Minibinder variants against a Thalassobaculum PAS domain-containing protein

The starting design was a 64-residue, three-helix minibinder that lay with its first helix across a PAS domain-containing protein from Thalassobaculum.

Target sequence, possibly one domain of the protein: MQIPLDGWWQIDESNALRSGELRRLLAMWVRRRVGTGVPAREAFTAEEFMGFGGRVVLLDVEPDPFRLRFRLLGTRVTLAVGRDATGSYLDEVYEPVYWNRLRQHFRRVIDERRPLRMFGNMAHSRKPHVAAESIDMPLAGPDGSVAMILQGFDFEDAY

Starting binder: SEDDEIAKFAIVAFYMFGYPPKKKEHKENELKALEELKEKVKNEEIKEELEYVIEKLKEAIAED

The two are predicted to dock like this:
Amino acid sequence: MQIPLDGWWQIDESNALRSGELRRLLAMWVRRRVGTGVPAREAFTAEEFMGFGGRVVLLDVEPDPFRLRFRLLGTRVTLAVGRDATGSYLDEVYEPVYWNRLRQHFRRVIDERRPLRMFGNMAHSRKPHVAAESIDMPLAGPDGSVAMILQGFDFEDAY
Amino acid sequence: SEDDEIAKFAIVAFYMFGYPPKKKEHKENELKALEELKEKVKNEEIKEELEYVIEKLKEAIAED
């Protein structure tokens, strides 16, 4: 079974977030910059992420070969779906067609060293109008390179 | 209810978070969680959508 890629996660360079919670998360990321740099992971506490209702994911960046690995999944997501993918690689969780699309997006976040919004909808579902969005933000490691990605997710209330 | 809100998130995540996951164990864990959640959900429209998602997940497990 495959979810069609039409309507599934697309990059929005304008970063025009509709979610107030994601705007709050992005604002926090912006406040933790030193100058125009990318904030370090250590600029944030775990408690601060818990304030987003389990909407936050942290990904580890491994550069060569390029892989992303779940470091932290929001606890409400794992409770809701009964799955804790912490420690798994995205290429192990996603079928290749989905990983290839996500990989391109994450490469841009890393290479451009800036937040990028994604948006999409549940196009093949029984409620195809329901919109989803994410904001994906780089975090620096000790050497200043992008070592992690901070993701926030939110969804339009359809019910 | 809190269960209704978790269920809405789970439905959206099923479609948008790259589901169903590749690993059979992950599919089976998600199925168990969704069935337990369905029993707690009060909103009938949400419950119906959970039932649809559960059936799609069962189909994916059977294909493994």

On binder helix 1, Phe9, Val12, Met16 and Phe17 faced a largely hydrophobic target surface including Val77, Met122, Ala132, Phe153 and Phe155. The following loop reached target residues 91 to 95, helix 2 touched target Val81, and helix 3 formed salt bridges with target Arg126 and Lys127.

Every structure and effect on binding here came from a predictive model, not from measurement. Each mutant was built on and compared with the baseline, the best design up to that point. Mutated residues are always the binder's, and their contact partners the target's.

1. Pro21Leu + Glu63Lys changed a loop proline that grazed target Val93 and a helix 3 glutamate that grazed Met1. Predicted affinity rose sharply, and this became the baseline. The binder shifted, with Leu21 against Tyr94 and Lys63 lacking a stable partner. A larger, less constrained hydrophobic residue may have seated the loop better, although neither mutation was tested alone.

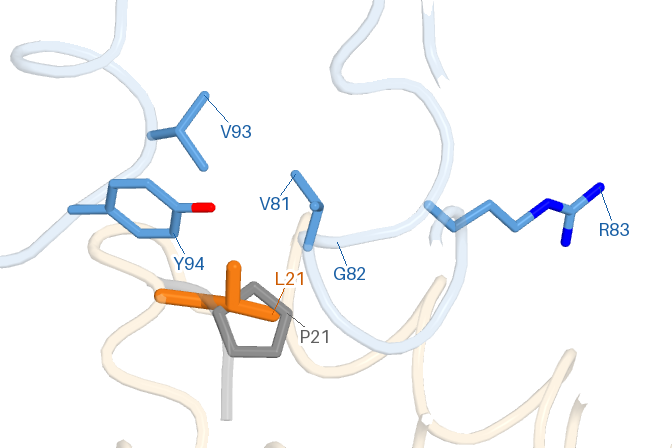
Pro21Leu, with the old side chain gray, the new one orange, and target residues including Val93 and Tyr94 blue. Dashes in these pictures mark polar contacts in a single prediction; some don't hold up in repeat predictions, and the text doesn't count them.

2. Phe9Met + Phe17Val replaced two helix 1 rings. Phe9 had touched target Arg55, Arg76, Val77, Phe153 and Phe155, and Phe17 had touched Trp9 and Tyr98. The mutant underperformed badly in silico. Met9 kept only Phe155 and Val17 met only Tyr94, suggesting that neither covered the surface as a ring did.

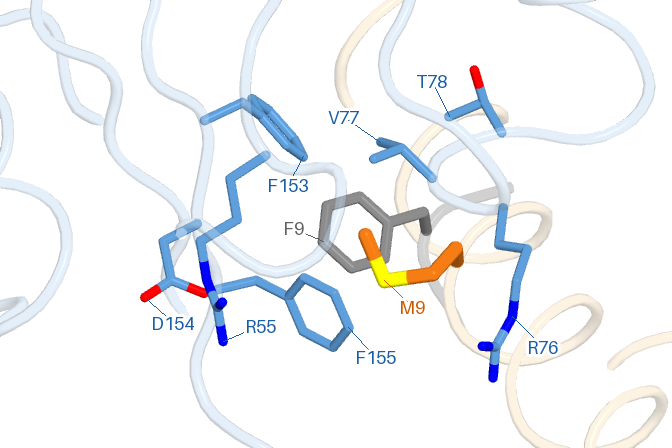
Phe9Met among target Arg55, Arg76, Val77, Phe153 and Phe155.

3. Met16His + Glu45Lys altered a helix 1 methionine lying against target Trp9, Gly120, Asn121 and Ala132, and a helix 3 glutamate paired with Lys127. The pair was predicted to weaken binding greatly. His16 stayed in the site, but Lys45 lost the salt bridge. Both a polar ring at 16 and a positive charge near Lys127 could have contributed.

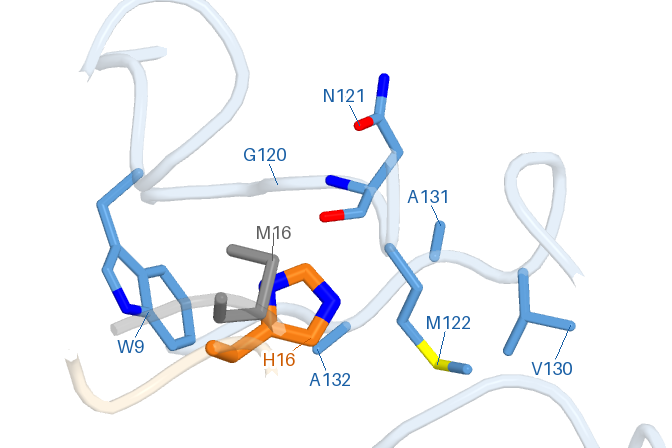
Met16His beside target Trp9, Gly120, Met122 and Ala132.

4. Phe9Thr + Met16Ile put beta-branched residues in place of the ring on target Phe155 and the methionine by Ala132. It came out far behind in the prediction. Ile16 retained most of its neighbors, whereas Thr9 had no lasting contact. Lost packing was a likely cause, and beta branching also tends to suit helices poorly.

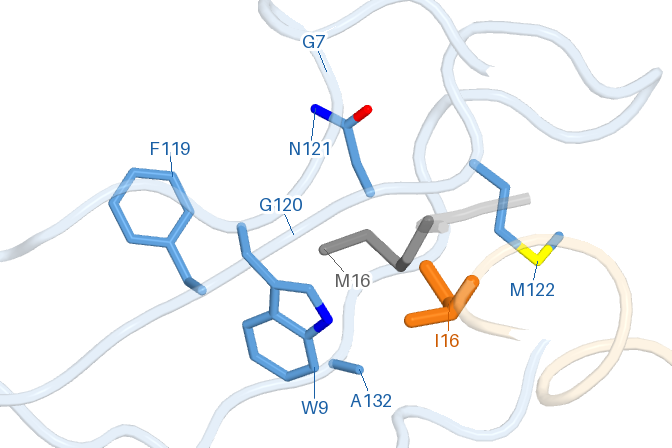
Met16Ile with target Trp9, Asn121, Met122 and Ala132.

5. Phe9Ile + Pro20Phe changed the same ring and a loop proline resting on target Tyr94 and Tyr98. Predicted affinity fell steeply. In a shifted pose, Phe20 reached Trp8 and Tyr98, while Ile9 held Arg55, Arg76 and Val77 but lost both phenylalanines. Hydrophobicity alone was apparently not enough at 9.

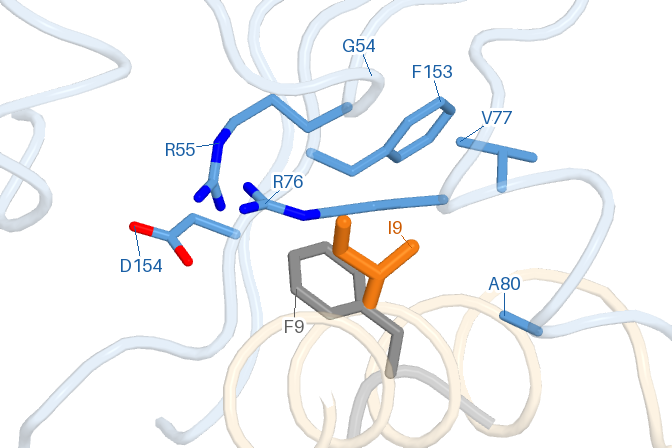
Phe9Ile near target Arg55, Arg76, Val77 and Phe153.

6. Glu2Asp + Met16Lys shortened a helix 1 acid paired with target Arg76 and put a charge on the side chain by Trp9 and Ala132. This was predicted to be very harmful. Asp2 lost the salt bridge, while Lys16 hydrogen-bonded to the backbones of Trp8 and Asn121. Those bonds may not have repaid the cost of partly burying a charge.

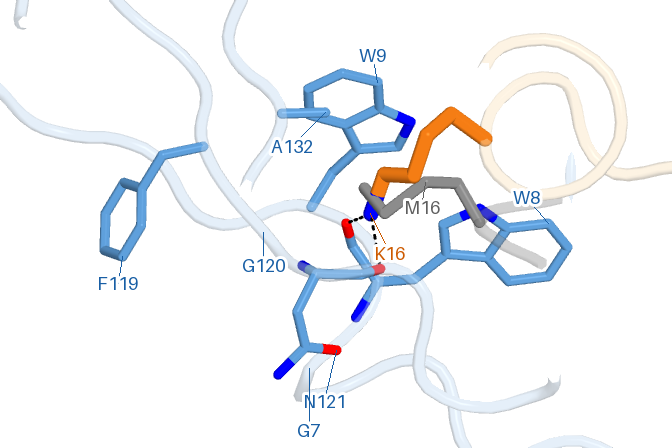
Met16Lys among target Trp8, Trp9, Asn121 and Ala132.

7. Leu21Phe + Ala33Ile enlarged the loop leucine on target Tyr94 and a helix 2 alanine on Leu79 and Arg83. The mutant outperformed the baseline in silico and replaced it. The pose moved again: Phe21 nestled among Met1, Leu5, Trp8 and Tyr98, with a backbone hydrogen bond to Glu95, and Ile33 kept Leu79. The ring plausibly filled a hydrophobic niche, though Ile33 may have shared the credit.

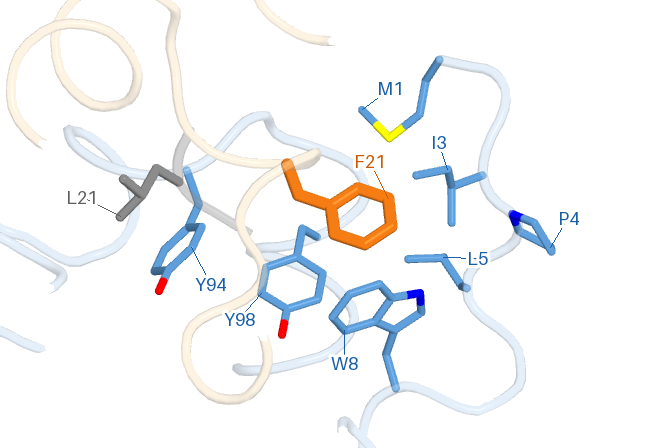
Leu21Phe with target Met1, Leu5, Trp8 and Tyr98, the old binder laid onto the new pose.

8. Phe21Tyr + His26Met added a hydroxyl to the ring in that niche and replaced a helix 2 histidine touching target Val93. Predicted affinity fell. Tyr21 hydrogen-bonded to the Ile3 backbone but left Met1, Leu5 and Trp8, while Met26 added Val81 and Arg83. Satisfying the hydroxyl may have drawn the ring from a better seat.

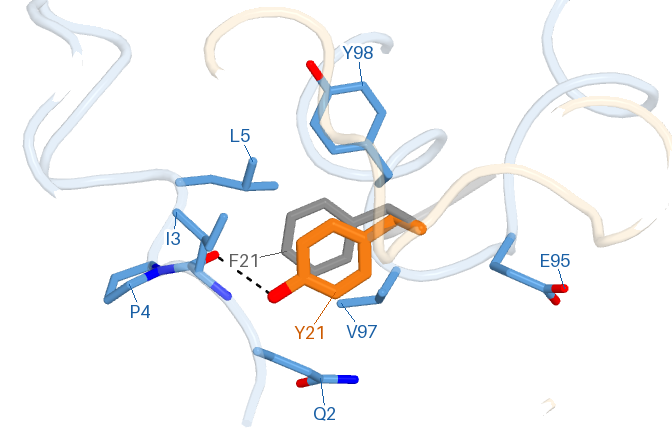
Phe21Tyr beside target Gln2, Ile3, Val97 and Tyr98.

9. Phe17Leu + Lys22Asn changed a ring that now lay on target Val77, Ala80, Val81 and Phe153, and a loop lysine bonded to the Ala80 backbone. The prediction put it far behind. Leu17 packed only against Phe153, and Asn22 lost the bond to Ala80. Both probably loosened the hold on that target helix.

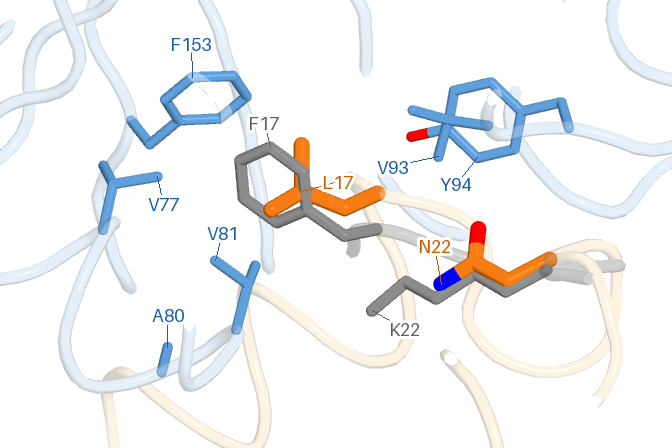
Phe17Leu + Lys22Asn with target Val77, Ala80, Val81, Tyr94 and Phe153.

10. Phe21Pro + Tyr52Phe restored proline in place of the ring by target Trp8 and Tyr98, and removed the hydroxyl from a helix 3 tyrosine on Arg126. Binding was predicted to weaken substantially. Phe52 kept its contact, but the binder shifted and Pro21 only brushed Arg83, which pointed to the vacated niche as the likelier cause.

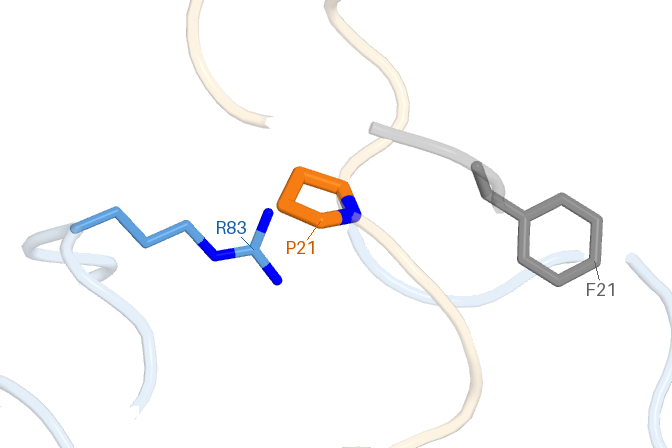
Phe21Pro and target Arg83, with the old binder overlaid on the new pose.

11. Ile11Val + Met16Phe trimmed a helix 1 residue on target Tyr159 and enlarged the methionine, now against Ala132, Glu133 and Phe153. This mutant underperformed in silico. Val11 nearly lost Tyr159, while Phe16 added Met118 and Ser134. The extra contacts did not explain the result; crowding at 16 or thinner packing at 11 might have.

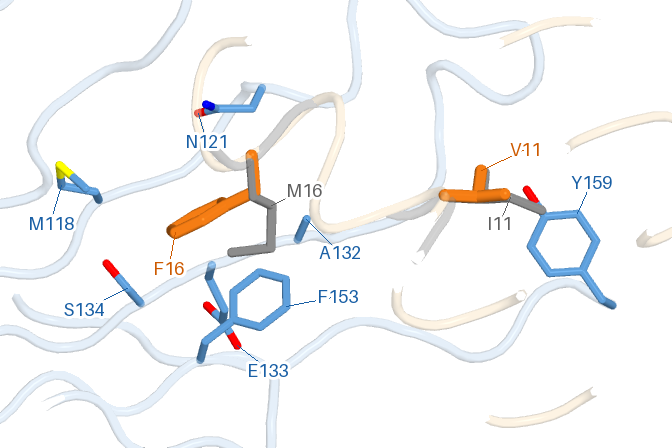
Ile11Val + Met16Phe with target Met118, Ala132, Ser134, Phe153 and Tyr159.

12. Tyr15Gln + Tyr19Trp replaced a helix 1 tyrosine on target Met122, His124 and Ser125, and a loop tyrosine on Ile3 and Trp8. There was a large fall in predicted affinity. Gln15 made hydrogen bonds to the target backbone, and Trp19 moved to His124. The new bonds seemingly could not replace the original aromatic packing.

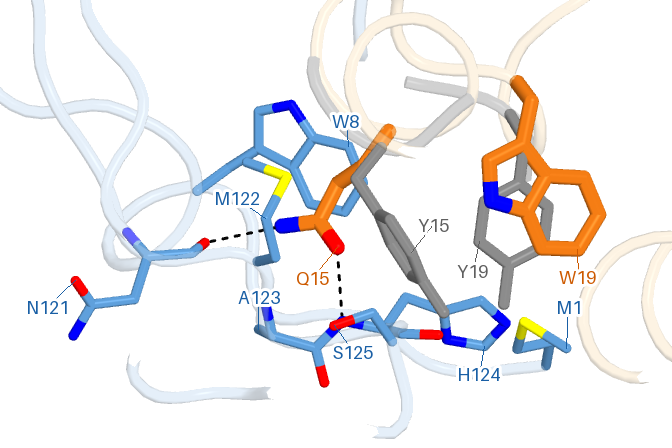
Tyr15Gln + Tyr19Trp near target Trp8, Asn121, Met122 and His124.

13. Ile6Phe + Pro20Met changed a helix 1 residue on target Leu79 and the loop proline, now against Ile3 and Trp8. Together they were predicted to be very harmful. Phe6 added Arg76, but Met20 found no settled partner and binder Phe21 lost Trp8. Proline's rigidity may have been holding the loop in shape.

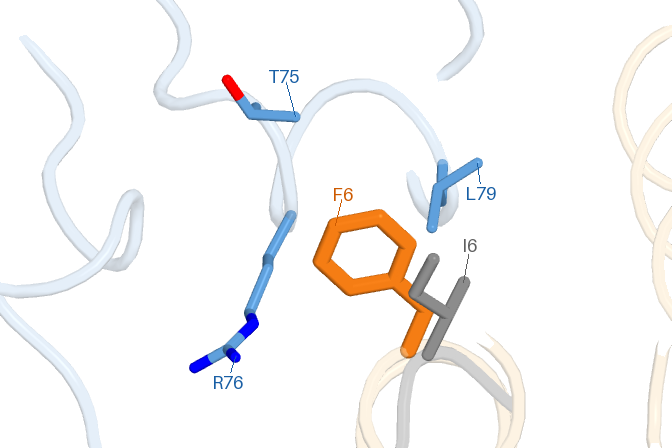
Ile6Phe beside target Thr75, Arg76 and Leu79.

14. Ala13Thr + Lys23Ala altered a helix 1 alanine that skimmed target Ala80 and a loop lysine running along residues 91 to 94. The mutant trailed by a wide margin in the prediction. Ala23 kept only a backbone bond to Val93. Thr13 met Val77 and Phe153 while binder Phe17 lost Val77 and Ala80, so crowding may have compounded the loss of the lysine.

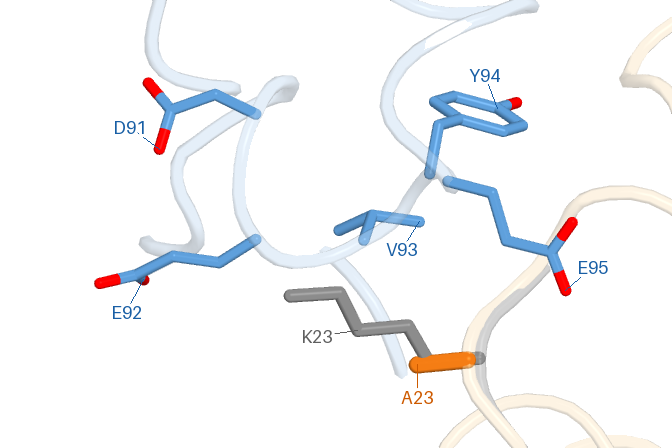
Lys23Ala alongside target Asp91, Glu92, Val93 and Tyr94.

15. Val12Ile + Ala60Arg enlarged a helix 1 valine on target Met122 and Phe155 and a helix 3 alanine with no regular partner. It came out behind in the prediction. Ile12 kept the same neighbors, and Arg60 scarcely reached Met1. These contacts offered no clear explanation.

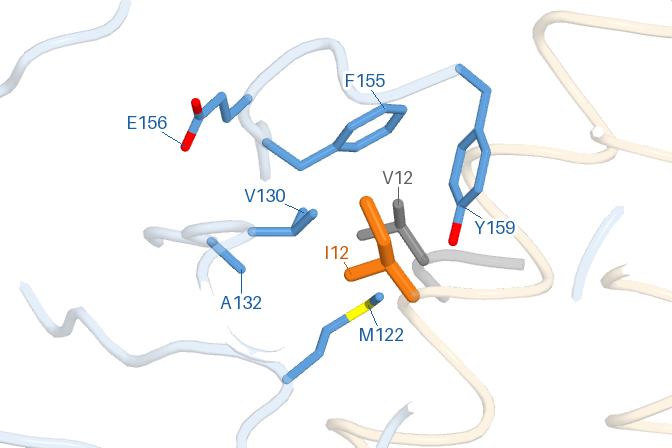
Val12Ile with target Met122, Ala132 and Phe155.

16. Met16Lys + Ile46Met changed the methionine by target Ala132 and Phe153 and a helix 3 residue just touching Tyr159. Predicted affinity fell heavily. Met46 settled against Tyr159, while Lys16 bonded to the target backbone and left Phe153. As in mutant 6, a charge probably suited this site poorly.

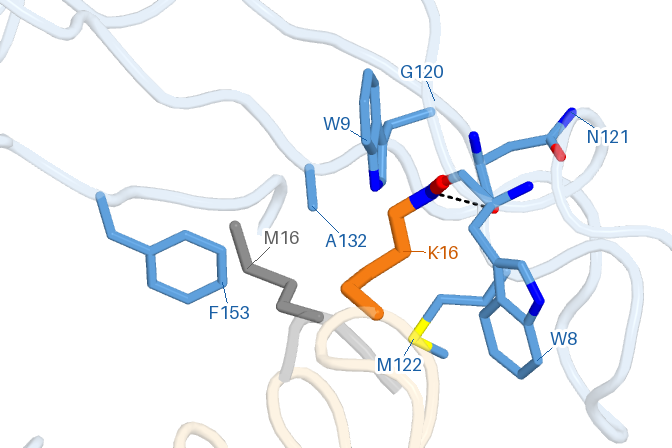
Met16Lys near target Trp8, Asn121, Ala132 and Phe153.

17. Val12Ala + Glu30Ala cut back the valine on target Met122 and Phe155 and a helix 2 glutamate on Ala80. The pair underperformed severely in silico. Ala12 lost Met122, and Ala30 made only glancing contact with Gly82. Both side chains were plausibly too short to maintain the packing.

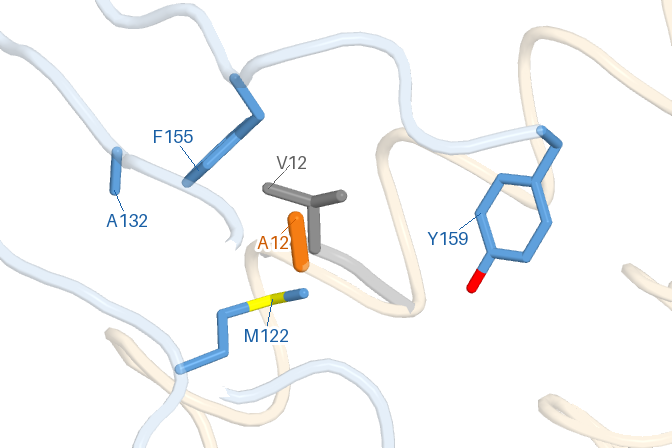
Val12Ala beside target Met122, Ala132, Phe155 and Tyr159.

18. Phe17Thr + Phe21Leu removed the ring on target Val77, Ala80, Val81 and Phe153 and the ring by Trp8 and Tyr98. This was predicted to weaken binding greatly. Thr17 hardly engaged the target, and Leu21 returned to Tyr94. Two hydrophobic anchors appeared to have been lost at once.

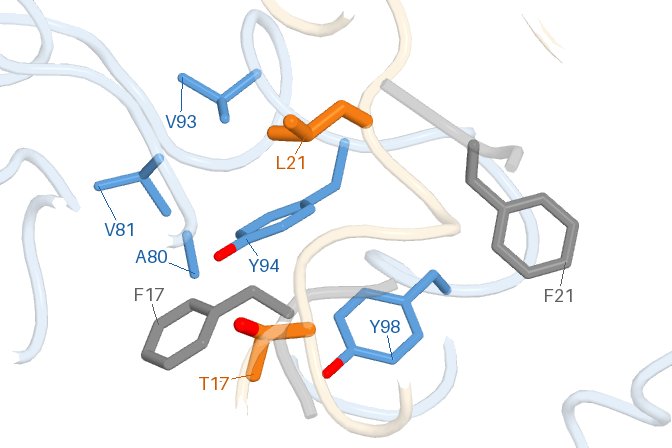
Phe17Thr + Phe21Leu with target Ala80, Val81, Tyr94 and Tyr98, the old binder laid onto the new pose.

The best design overall was mutant 7, which carried Pro21Leu + Glu63Lys forward and added Leu21Phe + Ala33Ile. It came out far ahead of the start in the prediction, with a confidently modelled interface.

Best binder: SEDDEIAKFAIVAFYMFGYPFKKKEHKENELKILEELKEKVKNEEIKEELEYVIEKLKEAIAKD

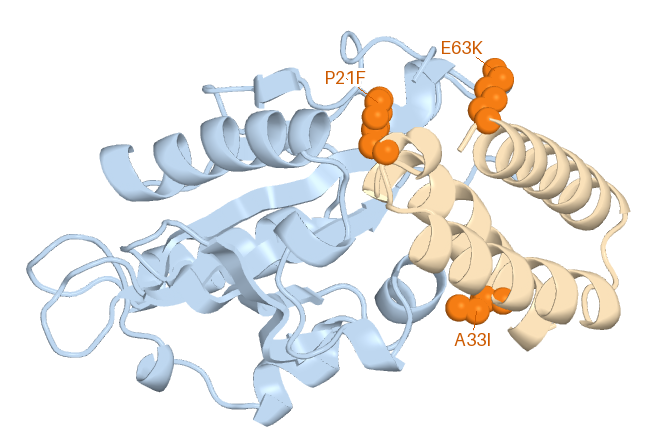
The whole complex, with the target pale blue, the binder pale orange and the side chains that differ from the start as orange spheres.

Because mutations came in pairs, preferences at single positions remain inferences. The predictions favored a hydrophobic face on binder helix 1: phenylalanine at 9 against target Arg55, Arg76 and Phe155, valine at 12 and tyrosine at 15 against Met122, flexible, uncharged methionine at 16 by Ala132, and phenylalanine at 17 spanning Val77 and Phe153. In the binder loop they favored Tyr19, rigid Pro20, a phenylalanine at 21 reaching target Trp8 and Tyr98, and long lysines at 22 and 23 bonding to the target backbone. At the rim, the best design kept binder Lys8, Glu45 and Glu49 paired with target Asp157, Lys127 and Arg126, respectively.

The predictions disfavored mutants that removed the binder's rings at 9, 15, 17 or 21, added a hydroxyl at 21, resized Val12, enlarged Ala13, replaced Pro20, reversed the charge at 45, or put a charged, branched or ring-shaped side chain at 16.